Nanobody design against ribosomal RNA small subunit methyltransferase D

The target, from Gammaproteobacteria: MRQKRQTSASGDYRIIGGQWRGRRLPVADSPGLRPTTDRVRETLFNWLQWDITDARVLDLFAGSGSLGFEAASRGAAQVTLIEAVKSVSKQLQNNVTLLSSENIDVITHNALDWLQTQSAEAYDIVFIDPPFREGLADKTLKLLDEGKWLAADNQVYLETEKEWPLKLPANWRVTKEKTHGQVCFRLLTKDIA

The starting nanobody: QVQLVESGGGLVQAGDSLRLSCAASGLIDSIIAMGWFRQAPGREREFVASISRSGSPMYGTDSVKGRFAISRDNAKNTMYLQMNSLKPEDTAVYYCAALALNTDGKFVIYWGQGTQVTVSS

Predicted structure:
Amino acid sequence: MRQKRQTSASGDYRIIGGQWRGRRLPVADSPGLRPTTDRVRETLFNWLQWDITDARVLDLFAGSGSLGFEAASRGAAQVTLIEAVKSVSKQLQNNVTLLSSENIDVITHNALDWLQTQSAEAYDIVFIDPPFREGLADKTLKLLDEGKWLAADNQVYLETEKEWPLKLPANWRVTKEKTHGQVCFRLLTKDIA
Amino acid sequence: QVQLVESGGGLVQAGDSLRLSCAASGLIDSIIAMGWFRQAPGREREFVASISRSGSPMYGTDSVKGRFAISRDNAKNTMYLQMNSLKPEDTAVYYCAALALNTDGKFVIYWGQGTQVTVSS
Repeated sequence: MRQKRQTSASGDYRIIGGQWRGRRLPVADSPGLRPTTDRVRETLFNWLQWDITDARVLDLFAGSGSLGFEAASRGAAQVTLIEAVKSVSKQLQNNVTLLSSENIDVITHNALDWLQTQSAEAYDIVFIDPPFREGLADKTLKLLDEGKWLAADNQVYLETEKEWPLKLPANWRVTKEKTHGQVCFRLLTKDIA
Repeated sequence: QVQLVESGGGLVQAGDSLRLSCAASGLIDSIIAMGWFRQAPGREREFVASISRSGSPMYGTDSVKGRFAISRDNAKNTMYLQMNSLKPEDTAVYYCAALALNTDGKFVIYWGQGTQVTVSS
């Protein structure tokens, strides 16, 4: 009889660059929670290396926090992590405390519902890494497009299944794109007049 | 504590080439990447190209890709931008930038004063 690792769903990831480089952060034990790989994070943050400093960053589907914490480590002025699952959001808050950060806010909320609230300030960088094949990419882009969430000089990271039709609202464009297996990674920008 | 001096700008005709230079001084060991940005009148500053300390380049839009080449000479602490097949829409002030890691482990960007490139049709 083969024994399965019952505790292996718990893990950690490491911060790749910036002030917390090499720090390892715990990940909540939650079904379906997948950490962004080091390779994907290295690619994304290489693309964003000139945009992160002093940026206001929104991580709409924070999960493990690997994108938002990396942005904070690299000098973002403010990072907001949105996470719907209370146990996951609690782990994110514990990680903020572990790092003694004063510029990371964790909000326990459904991302689409939160985007329908009134924004206090616009964001320079938004991460969209939702569960695949649930129509969440389209709905999120629509809400960002209709709201006042984006600064004039913005970058929007979107991770989707490969089969997602590239269907952007008006005045949005793709600036970077990479496909790896069944996943497509894109940077987008909205041209704001 | 990093200072950047651009040179090599000027007035050229469409189809010509120019090479921009950016010399770095000061706390140069803190620099992890150098880059070029440009700003045309009435437009936002836009990323053109950057190069890491190890020499790995990154380019902005596809229209710049294939016409411009970034390089660096670590012995001279100087970065270059070779601009070929210049077009009137390349007219802008070109700024050198350095991405540095300060003593508290945070990234900071230093900017040069800019050099004008004008491409006449």

The site comprised target helix residues N46, W47, Q49, W50, S73 and R74, and loop residues G17, G18, Q19, R21, T53, D54 and G75. Initially, the binder's framework residues F37 and F47, CDR2 residue S50, and CDR3 residues A97, L99 and I109 surrounded target W50. Binder M58 lay against target N46 and Q49, and binder F107 against target G18 and R74. Numbering is sequential along each chain, not by an antibody scheme. All structures and binding outcomes here were computed, and none was measured.

Step 1. Replacing I with A at position 109, in CDR3, sharply decreased predicted affinity. The isoleucine had rested against target W50, and the variant gave no reliable bound structure. A methyl group was probably too short to cover the indole ring.

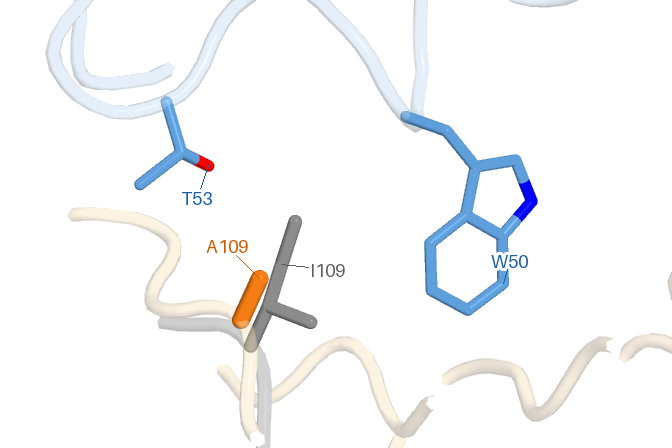
I to A at position 109 beside target W50 and T53, with the old side chain gray, the new one orange and target residues blue. In every panel, a dashed line is a polar contact in that particular model; the text counts only contacts that most of the models share.

Step 2. With K to R at position 106, in CDR3, computed binding stayed about the same. Both long, positive side chains lay against target Q19, so the guanidinium group apparently added nothing.

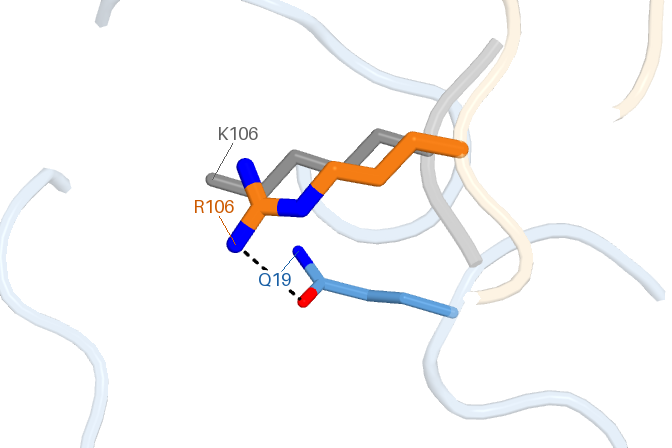
K to R at position 106, with target Q19.

Step 3. S to D at position 54, in CDR2, made a better predicted binder. Neither residue touched the target consistently, so direct contacts did not explain the gain. An unfavorable approach between binder E44 and target D153, both negative, disappeared and may have contributed. This became the best design so far.

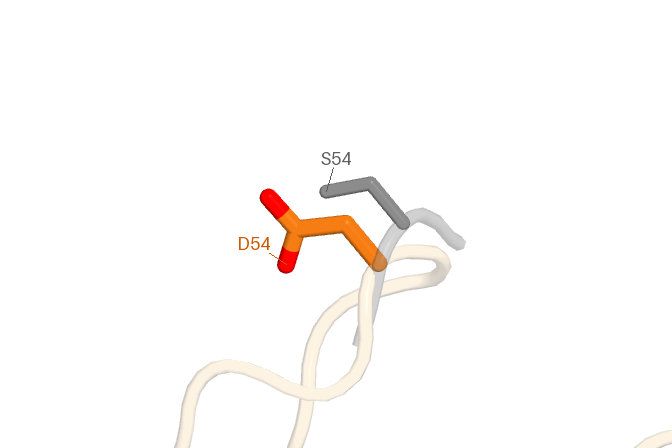
S to D at position 54, with no target residue close enough to draw.

Step 4. G to N at position 105, in CDR3, left predicted affinity essentially unchanged. The main-chain hydrogen bond to target Q19 survived, as suits a bond that needs no particular side chain. Binder I109 gained contact with target T53, while binder Y59 lost a backbone hydrogen bond to target K176. The glycine stayed.

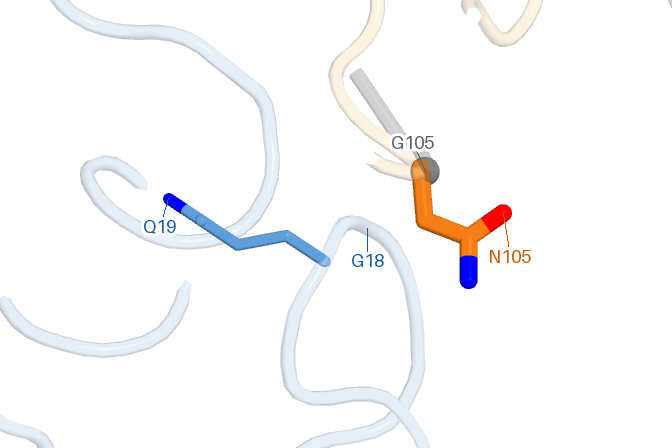
G to N at position 105, with target G18 and Q19.

Step 5. After S to P at position 50, in CDR2, computed binding fell steeply. The serine had touched target W50 and hydrogen-bonded to it, whereas the variant could not be placed with confidence. Proline lacks a polar side chain and may also have distorted the strand.

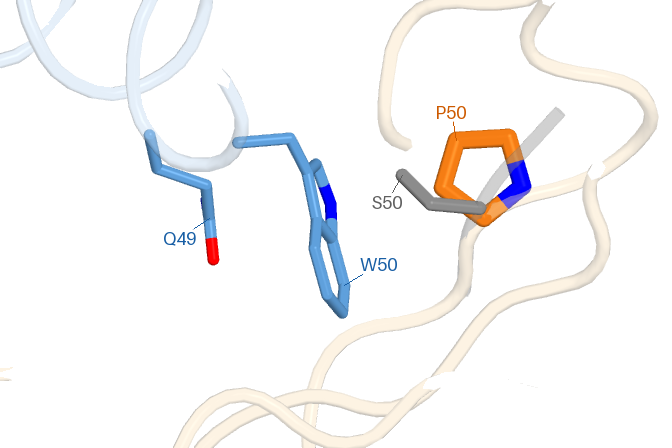
S to P at position 50, with target Q49 and W50.

Step 6. Three replacements came together: I to D at position 32 (CDR1), S to Q at position 50 (CDR2) and L to N at position 101 (CDR3). Predicted affinity increased. The binder shifted, and positions 32 and 101, previously without steady contacts, engaged the target. D32 formed a salt bridge with target R21 and a hydrogen bond to the G18 backbone, while N101 met target Q19. The longer Q50 touched and hydrogen-bonded to both target Q49 and W50.

Elsewhere, binder I109 reached target T53, the backbone bonds from binder Y59 and G105 were lost, and binder R53 approached the like-charged target R21. No single replacement could be credited, and all three were carried forward.

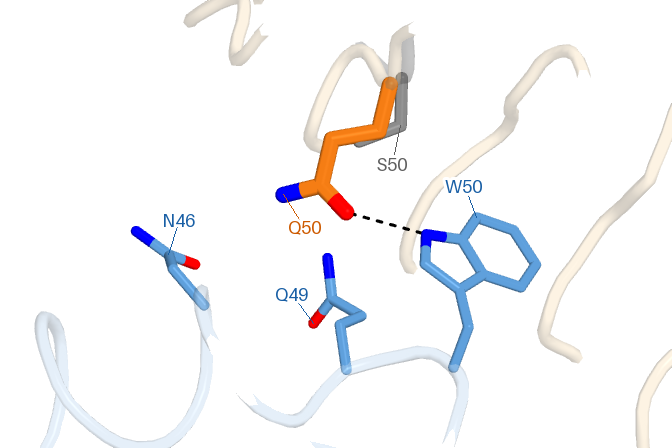
S to Q at position 50, with target N46, Q49 and W50 and the old binder laid onto the new pose.

Step 7. A variant combining A to Q at position 97, L to I at position 99 and F to M at position 107, all in CDR3, was predicted to bind far worse. Previously, A97 had touched target W50, L99 had touched Q49 and W50, and F107 had touched G18 and R74. No dependable complex emerged. Reshaping this nonpolar surface probably spoiled the fit, though the individual effects could not be separated.

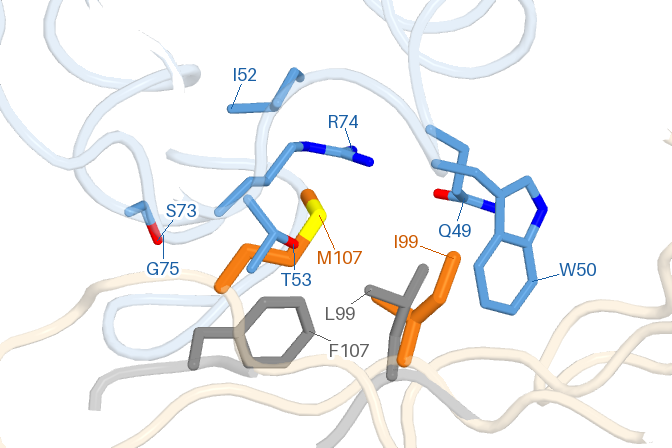
F to M at position 107 and L to I at position 99, laid onto the earlier pose near target Q49, W50 and R74.

Step 8. G to P at position 105 produced a much poorer predicted binder. The glycine had only grazed target Q19, while proline pressed against it and made a backbone hydrogen bond. However, binder D32 lost its bonds to target G18 and R21. Since asparagine had been tolerated earlier, proline's rigidity may have been the problem.

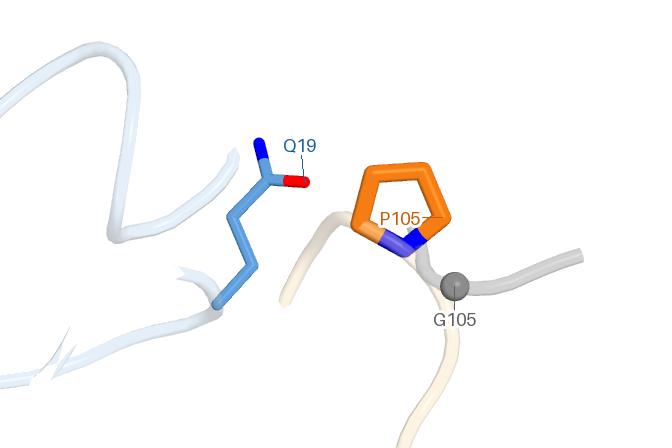
G to P at position 105, with target Q19.

Step 9. Computed binding went down greatly with A to P at position 97. Proline kept alanine's contact with target W50, and binder F107 gained one with target G75, but binder D32 lost its hydrogen bond to target G18. These small differences hardly explained the drop, which may have reflected strain at the base of CDR3.

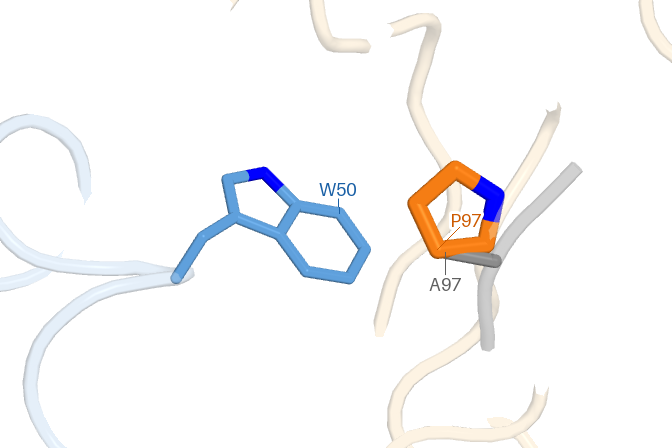
A to P at position 97, with target W50.

Step 10. With S to N at position 52, in CDR2, the design was predicted to bind better. Serine had scarcely reached target N46 and Q49, whereas asparagine hydrogen-bonded to both. Amides both donate and accept hydrogen bonds, which probably suited these two amide partners. Binder Q50 lost its packing against target Q49 but kept the hydrogen bond. This was now the best design so far.

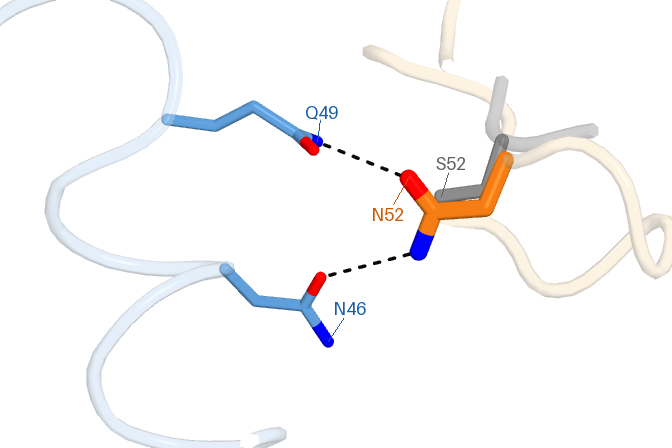
S to N at position 52, with target N46 and Q49.

Step 11. S to Y at position 30, in CDR1, caused a large decrease in predicted affinity. Serine had brushed target R21, and tyrosine found no steady partner. Binder Q50 and G105 regained contacts with target Q49 and Q19, but binder D32 lost both its bonds and binder E44 again neared target D153. The bulky ring may have dislodged CDR1.

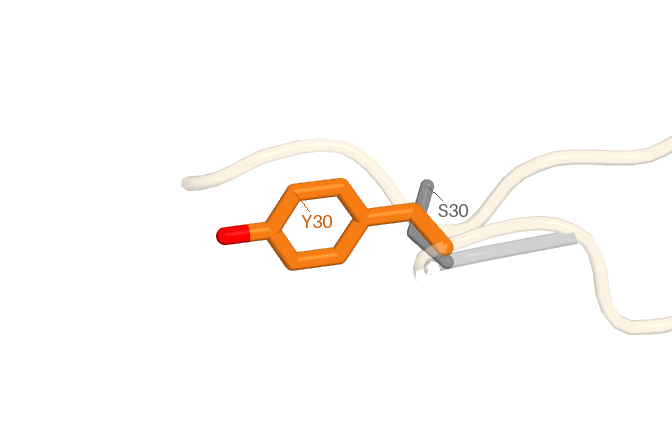
S to Y at position 30, with the old binder laid onto the new pose and no target residue close enough to draw.

Step 12. Together, G to A at position 105, K to R at position 106 and V to W at position 108, all in CDR3, sent computed binding far down. By then, K106 had a salt bridge with target D54, while G105 and V108 lightly touched target Q19 and T53. The variant had no trustworthy placement. Arginine alone had been neutral in an earlier design, making the large tryptophan a plausible but unproven cause.

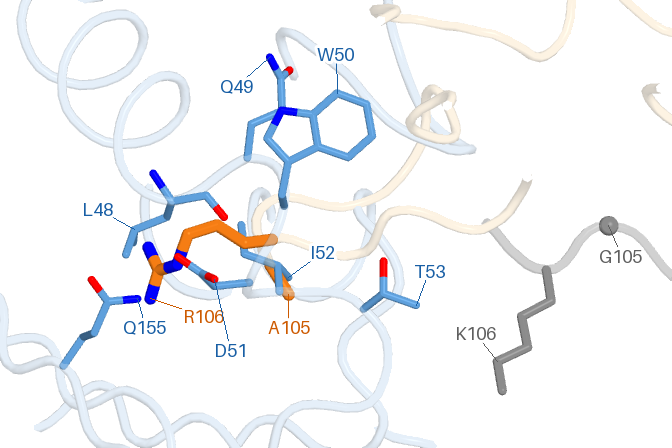
K to R at position 106 and G to A at position 105, laid onto the earlier pose near target W50, D51 and T53.

Step 13. Q to G at position 50 gave a poorer predicted binder. Glycine gave up the hydrogen bonds to target Q49 and W50 and the packing on W50, suggesting that this side chain mattered. The salt bridge from binder K106 to target D54 also disappeared.

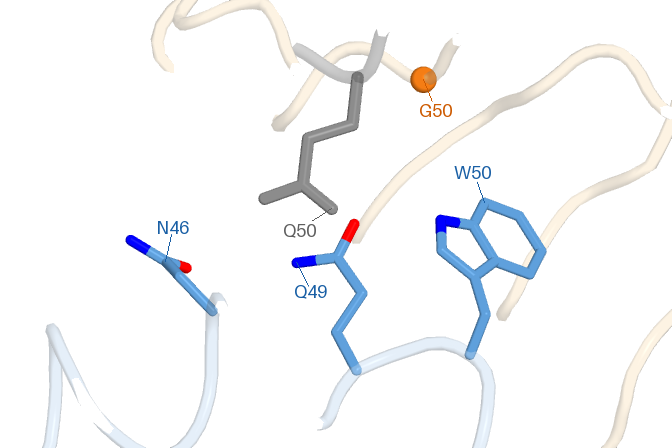
Q to G at position 50, with target N46, Q49 and W50.

Step 14. Predicted affinity decreased with N to L at position 52. Leucine, similar in size but nonpolar, touched target N46 yet could make neither of asparagine's hydrogen bonds. The K106 salt bridge was also lost. New contacts from binder A33 to target Q49 and from binder Q50 to the target N46 backbone apparently did not compensate.

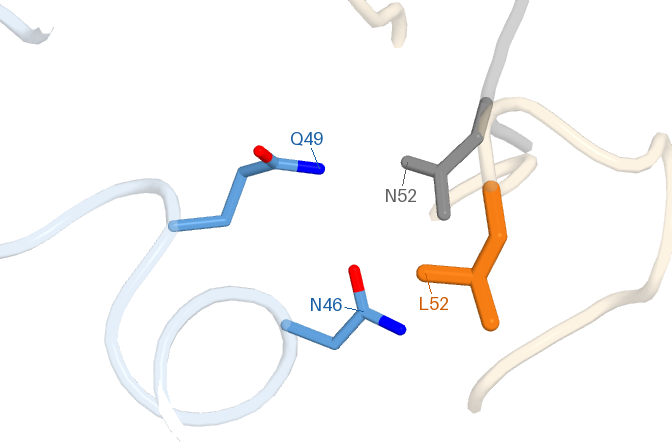
N to L at position 52, with target N46 and Q49.

Step 15. I to K at position 109 made little difference to computed binding. Lysine lost isoleucine's contact with target T53, but still lay against W50 and hydrogen-bonded to its backbone. Its long hydrocarbon stem probably supplied the cover that alanine could not. The K106 salt bridge vanished here too, suggesting it was dispensable. The isoleucine stayed.

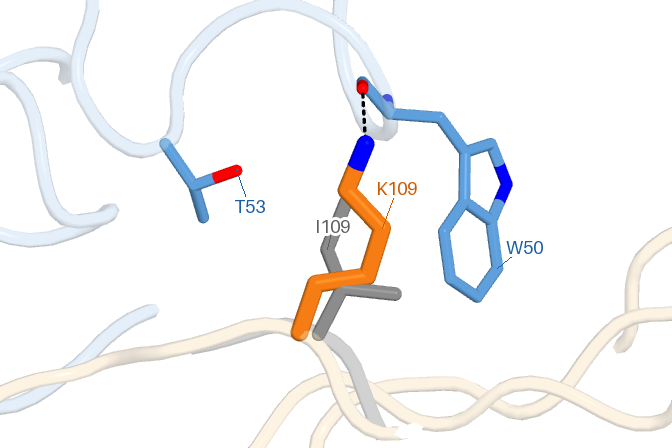
I to K at position 109, with target W50 and T53.

The best design overall came from step 10 and was predicted to bind far better than the start. It carried D32, Q50, N52, D54 and N101: QVQLVESGGGLVQAGDSLRLSCAASGLIDSIDAMGWFRQAPGREREFVAQINRDGSPMYGTDSVKGRFAISRDNAKNTMYLQMNSLKPEDTAVYYCAALANNTDGKFVIYWGQGTQVTVSS

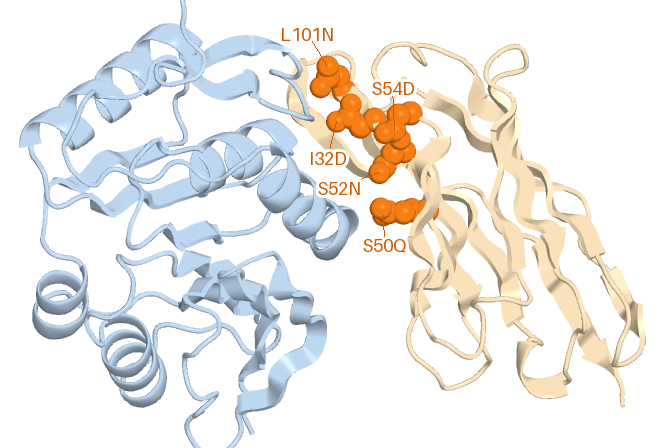
The whole final complex, with the target pale blue, the binder pale orange and side chains that differ from the start as orange spheres.

The predictions favored enclosing target W50 with binder F37, F47, A97, L99 and a side chain at position 109 long enough to reach it, with binder F107 resting on target G18 and R74. Beside this nonpolar core, they favored amides at binder positions 50 and 52, hydrogen-bonding to target N46, Q49 and W50. An acid at binder position 32 suited target R21 and G18, although it was never tested alone, and aspartate at binder position 54 helped without a steady contact. They disfavored proline at binder positions 50, 97 and 105, tyrosine at 30, leucine at 52, and shrinking 50 to glycine or 109 to alanine.